Engineer: This site on the REDY-like protein HapK, from Actinomycetes, mixes hydrophobic side chains with charged ones across helices and strands. How does a binder cover the greasy surface while giving the polar groups partners?

The target sequence is: MLRAVFVRTLKAGVTYEQFMEAWVPEDVDDYPAKVSVSRNAADDRQVITILELDMSVAEFEDKRTALTRPDALERLAEIVDTTELAGLYEDVFGNKDL

The starting 78-residue minibinder is: SNEEGLAEIAAIIKAMLPDISDSMIAELLFFFILSDYTEDLAADLREYTAENPNLSIAELSRAMFELADRILERKRAQ

Modelled complex:
Amino acid sequence: MLRAVFVRTLKAGVTYEQFMEAWVPEDVDDYPAKVSVSRNAADDRQVITILELDMSVAEFEDKRTALTRPDALERLAEIVDTTELAGLYEDVFGNKDL
Amino acid sequence: SNEEGLAEIAAIIKAMLPDISDSMIAELLFFFILSDYTEDLAADLREYTAENPNLSIAELSRAMFELADRILERKRAQ
Repeated sequence: MLRAVFVRTLKAGVTYEQFMEAWVPEDVDDYPAKVSVSRNAADDRQVITILELDMSVAEFEDKRTALTRPDALERLAEIVDTTELAGLYEDVFGNKDL
Repeated sequence: SNEEGLAEIAAIIKAMLPDISDSMIAELLFFFILSDYTEDLAADLREYTAENPNLSIAELSRAMFELADRILERKRAQ
């Protein structure tokens, strides 16, 4: 299990709805990841997006076009002030594995 | 090295799109952090952008993905 993690601070005045319009794929059911979006409880301009990717590292190379839209960066550039983290992580432990 | 390839790609992107933020460059490079061909991709991207000087962010992103796919196809055919 891989996790793609993005921590972003939105531009001042950008609403949650504007962020979702820029990012959310049109067909959520066909998207090849489970997605969560959460706001920082102490900073309503910061959001975290986590993609749960049931795939190997090799599959990630083959599927990167399906994980993003061609215009995604153009849309995000209009609403994101800072990307604090863009990282790919491999699961090593979860308490619900017991 | 992979780090040198990614740094060169970042420099090409910044030269092509001088108003692009470092954050958006990092988000694009995210898709290549596990790639072992980033020096080849940088070389191909430099040639492509020399021939195509007026790309949008979306067009540059698509070109990078297509060039990377061509590199992978060549490597797998060998």

Analyst: We can compare each mutation with the parent sequence, meaning the best design so far. Every structure here is generated by a model, and the effects on binding are predicted from those interfaces rather than measured.

Engineer: Binder I57, in helix 4, rests against target L73 and E74. What does I57→K do?

Analyst: It comes out about level with the parent sequence, so I57 stays. Lysine keeps both neighbors and reaches target A77, but forms no salt bridge with E74.

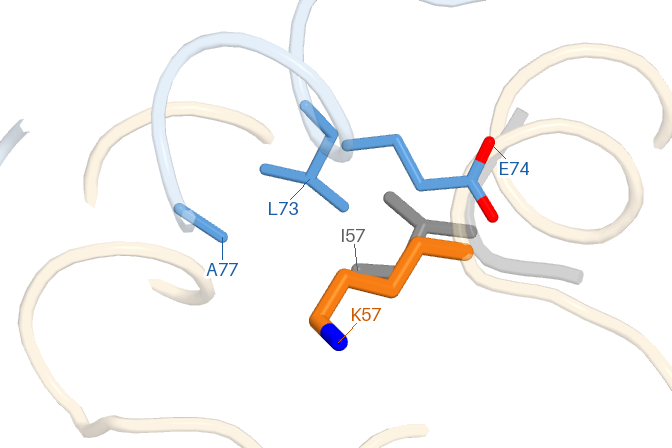
I57→K beside target L73, E74 and A77, with the old side chain gray, the new one orange and target residues blue. Dashes in these pictures mark polar contacts in a single prediction; some don't hold up in repeat predictions, and the text doesn't count them.

Engineer: Binder F31, in a loop, contacts target R64 and T68. What about F31→E?

Analyst: There is no clear change, and F31 remains. Glutamate keeps those partners and adds target F60. Elsewhere, new hydrogen bonds to target E74 may offset lost hydrophobic contacts.

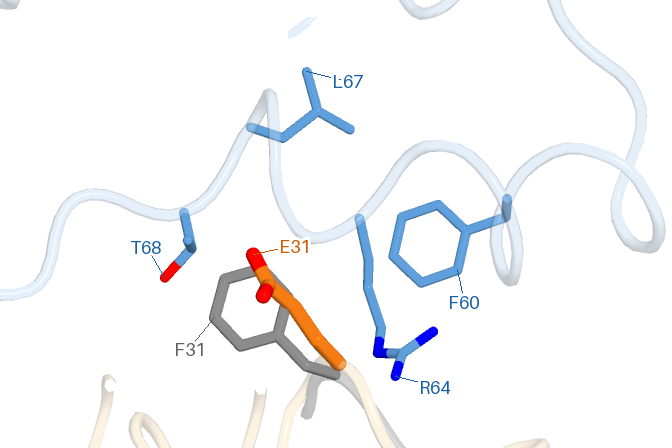
F31→E with target F60, R64, L67 and T68.

Engineer: In helix 4, binder R62 only grazes target P70. And R62→M?

Analyst: The design roughly ties and is set aside. Methionine sits more fully against P70, while binder S35 loses its backbone hydrogen bond to target E61, possibly an even trade.

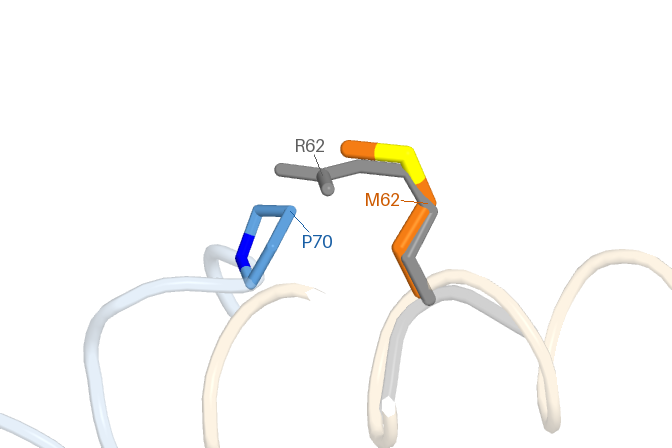
R62→M next to target P70.

Engineer: Binder M24, in helix 2, lies against target L76, A77 and V80. How does M24→F fare?

Analyst: It underperforms in silico, so M24 stays. The ring touches target L73 and A77 but gives up L76 and V80. A flexible chain probably follows this surface better than a rigid ring.

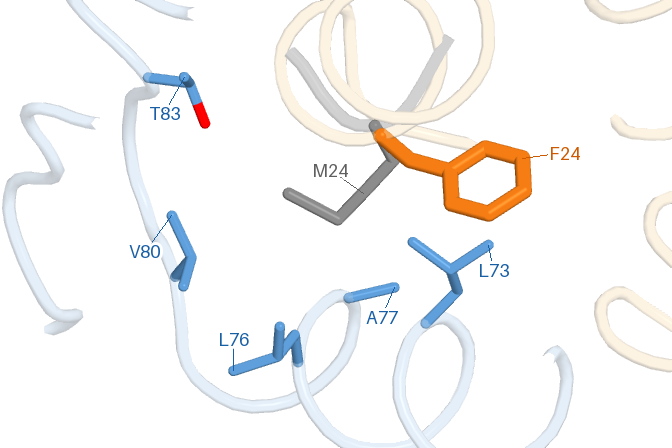
M24→F among target L73, L76, A77 and V80.

Engineer: One turn along, binder L28 touches target L73. What happens with L28→M?

Analyst: This design outperforms in silico and becomes the parent sequence. Methionine still touches L73, while binder F31 gains target F60 and L67, and binder S56 hydrogen-bonds to target E74. Some other contacts drop away, but the benefit may come from how the wider interface settles.

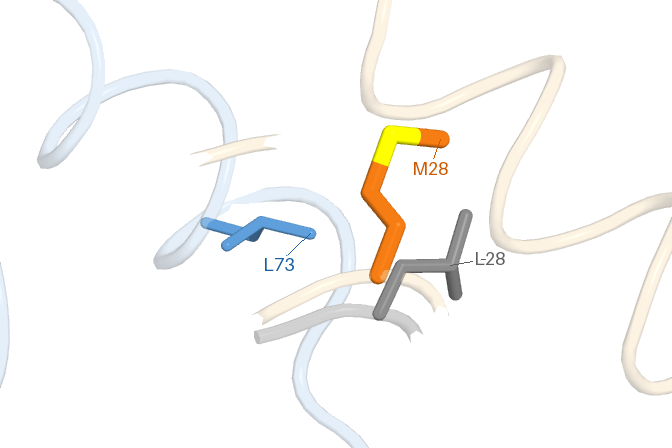
L28→M beside target L73.

Engineer: Binder F31 now meets target F60, R64, L67 and T68. What does F31→P give?

Analyst: A design that underperforms in silico and is dropped. Proline reaches only R64 and T68, and binder R76 loses its salt bridge to target D62. Apparently too little compensates for the missing aromatic ring in this sequence.

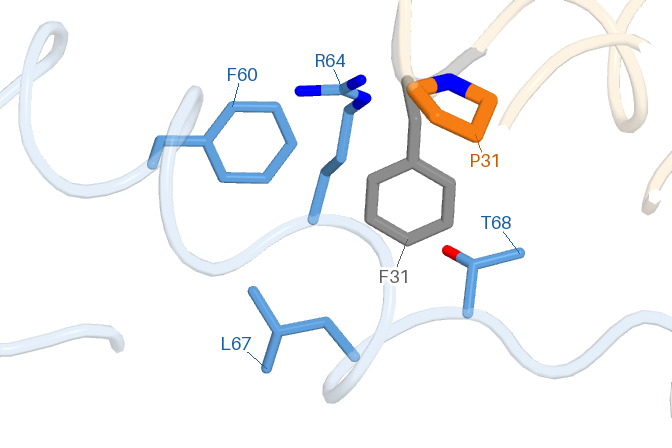
F31→P with target F60, R64, L67 and T68.

Engineer: Binder A58, in helix 4, sits against target P70 and E74, and its backbone hydrogen-bonds to E74. What about A58→W?

Analyst: In silico it underperforms, so alanine stays. Tryptophan contacts target P70 and D71 but loses E74. Binder S56 also loses E74, and binder R62 its salt bridge to D71, suggesting that the bulky ring displaces its neighbors.

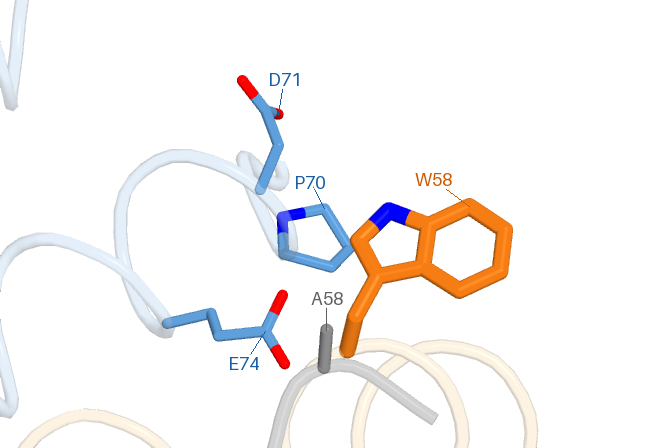
A58→W near target P70, D71 and E74.

Engineer: Further along helix 4, binder F65 leans on target R64 and T68. And F65→L?

Analyst: Leucine outperforms phenylalanine in silico and joins M28 in the parent sequence. It keeps both partners, while target L73 passes from binder M28 to M24. The smaller side chain may fit more easily, though the contacts offer no clear explanation.

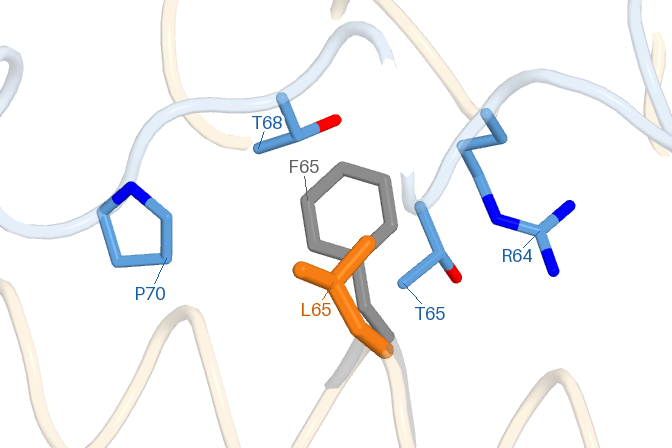
F65→L with target R64, T65, T68 and P70.

Engineer: Binder A58 still adjoins target P70 and E74. How does A58→K compare?

Analyst: It performs much the same and is not kept. Lysine adds target D71 while preserving the contacts and backbone bond that alanine makes. Length seems tolerable here when the side chain can bend.

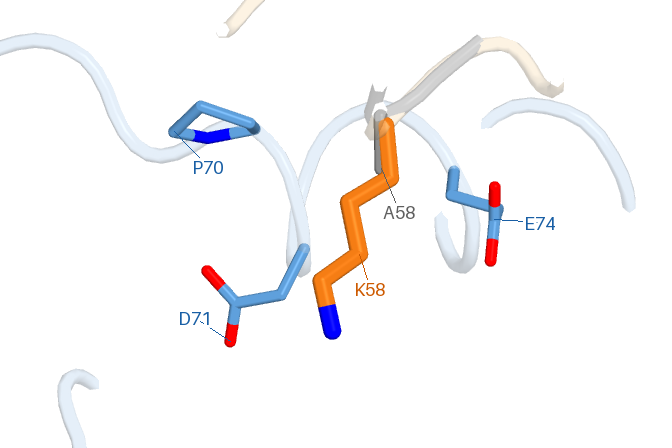
A58→K near target P70, D71 and E74.

Engineer: Binder R76, in helix 4, forms a salt bridge with target D62. What follows from R76→N?

Analyst: Little changes in silico, and R76 is retained. Asparagine has no consistent target contact, so that bridge probably contributes little, as is common for ion pairs exposed to water.

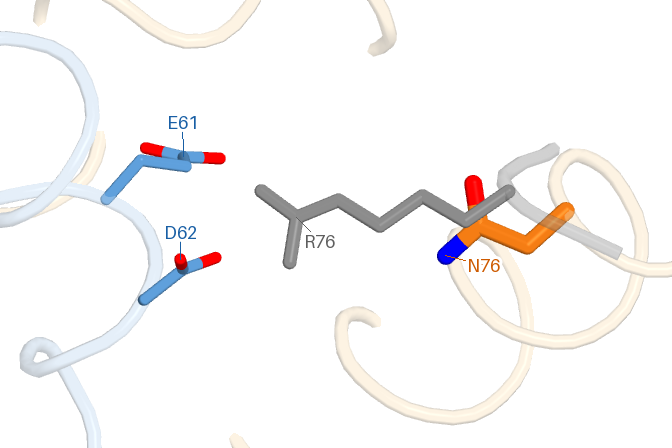
R76→N with target E61 and D62.

Engineer: Binder E27, in helix 2, has a salt bridge to target R8 and both touches and hydrogen-bonds to target T83. What about E27→Q?

Analyst: It underperforms in silico by a wide margin, so E27 stays. Glutamine hydrogen-bonds to both partners, but the salt bridge goes, as does the bond from binder S23 to the T83 backbone. With size and shape nearly unchanged, the lost charge is the likely cause.

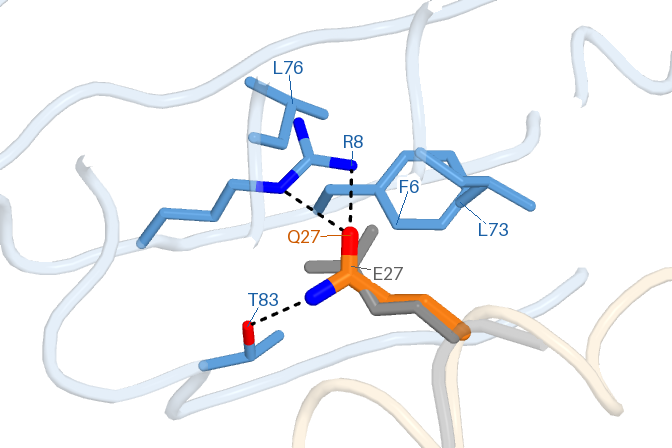
E27→Q among target F6, R8, L73, L76 and T83.

Engineer: Binder S23, also in helix 2, contacts target T82 and T83 besides making that backbone bond. What does S23→Y do?

Analyst: The result is about even, and serine remains. Tyrosine touches both residues without the hydrogen bond, which suggests that the bond is replaceable.

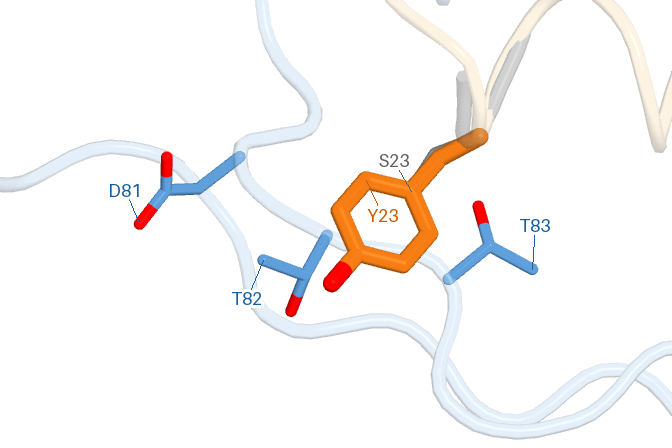
S23→Y beside target D81, T82 and T83.

Engineer: In the binder's loop, F32 lies against target R64. And F32→E?

Analyst: The mutation underperforms in silico and is discarded. Glutamate forms a salt bridge with R64, but binder S35 and Y37 lose hydrogen bonds to target E61, and binder D69 loses one to target T65. The ring may help position this polar network.

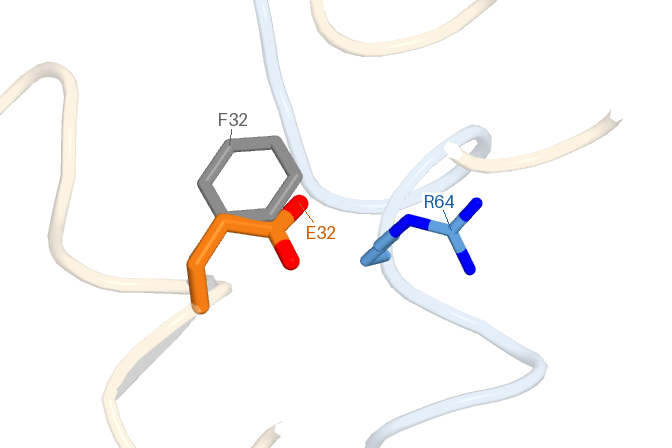
F32→E next to target R64.

Engineer: Binder L72, in helix 4, just brushes target E61. How does L72→N fare?

Analyst: It makes no appreciable difference, so L72 stays. Asparagine skims target E61 and R64, and binder S35 gains a hydrogen bond to R64. The position seems too peripheral for this swap to matter.

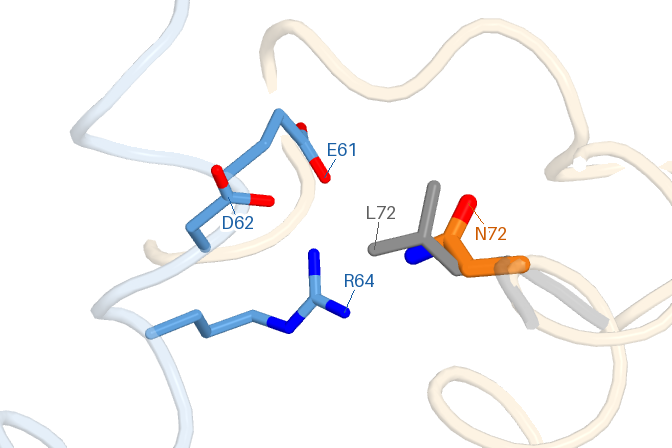
L72→N with target E61, D62 and R64.

Engineer: Back at binder S23, against target T82 and T83, what about S23→D?

Analyst: It roughly matches the parent sequence and is not adopted. Aspartate keeps the contact and backbone bond with T83 but loses T82. Together with tyrosine, this points to a permissive position.

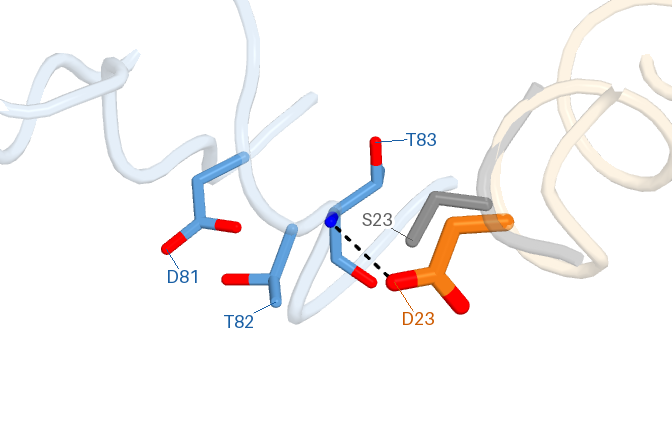
S23→D beside target D81, T82 and T83.

Engineer: Binder F31 still contacts target F60, R64, L67 and T68. What does F31→P do in the current parent sequence?

Analyst: Here it outperforms in silico and is carried forward. Proline touches T68, and its backbone hydrogen-bonds to R64. Binder I33 gains target L88, binder L34 gains target F60, and binder L65 shifts from target R64 to T65. Only F65→L separates this design from the earlier proline design, so leucine may leave room for the stiffened loop to settle differently.

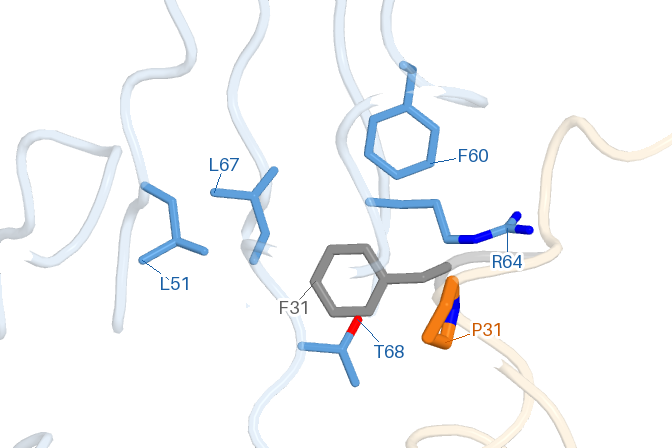
F31→P with target L51, F60, R64, L67 and T68.

Engineer: Binder E27 still pairs with target R8 and T83. What happens with E27→D?

Analyst: Aspartate underperforms in silico, and glutamate stays. The salt bridge and hydrogen bond both survive, so the contacts alone do not explain it. The shorter side chain may reach its partners with poorer geometry.

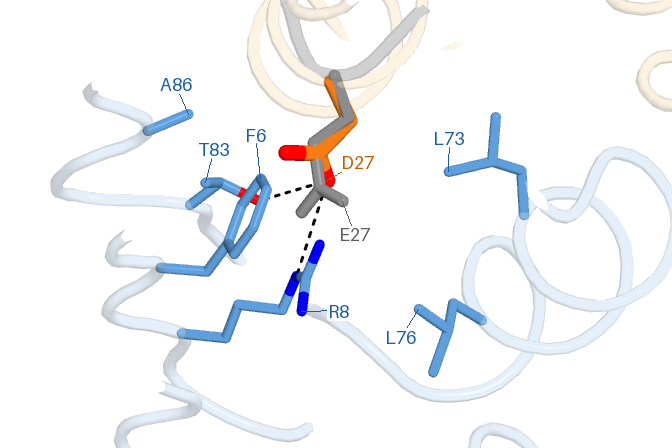
E27→D among target F6, R8, T83 and A86.

Engineer: Which design is best overall?

Analyst: The one combining L28→M, F65→L and F31→P. It far outperforms the start in silico, and its interface is predicted with confidence.

Its sequence is: SNEEGLAEIAAIIKAMLPDISDSMIAEMLFPFILSDYTEDLAADLREYTAENPNLSIAELSRAMLELADRILERKRAQ

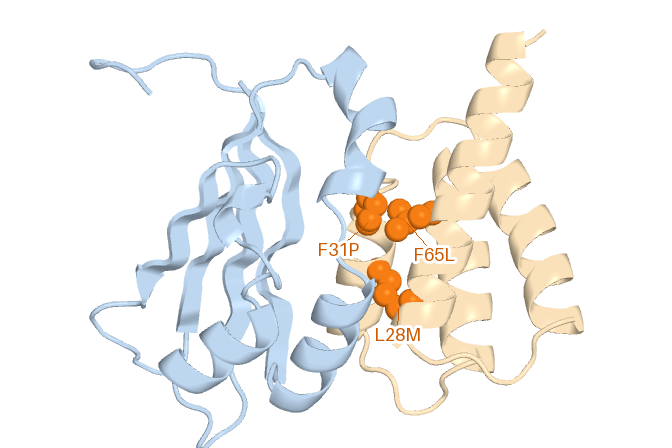
The whole complex, with the target pale blue, the binder pale orange and the side chains from L28→M, F31→P and F65→L as orange spheres.

Engineer: So what does this target want from a binder?

Analyst: The predictions favor glutamate at binder position 27, apparently for both its charge and its reach toward target R8 and T83. Nearby, they favor methionine at 24, against target L73, L76 and A77, and at 28. Binder F30 covers the target's strands around F6 and L88, although no mutation tests it.

Around target R64 and T68, they favor phenylalanine at binder position 32, leucine at 65 and, once that leucine is present, proline at 31. Binder S35, Y37 and D69 supply polar partners for target E61, R64 and T65. Binder positions 23, 57, 62, 72 and 76 tolerate the substitutions tried, and 58 accepts alanine or lysine.

For predicted binding, avoid neutralizing or shortening binder E27, placing bulky rings at 24 or 58, or trading the ring at 32 for a salt bridge. Judge each loop mutation together with its neighbors, since the same proline is disfavored with binder F65 and favored with L65.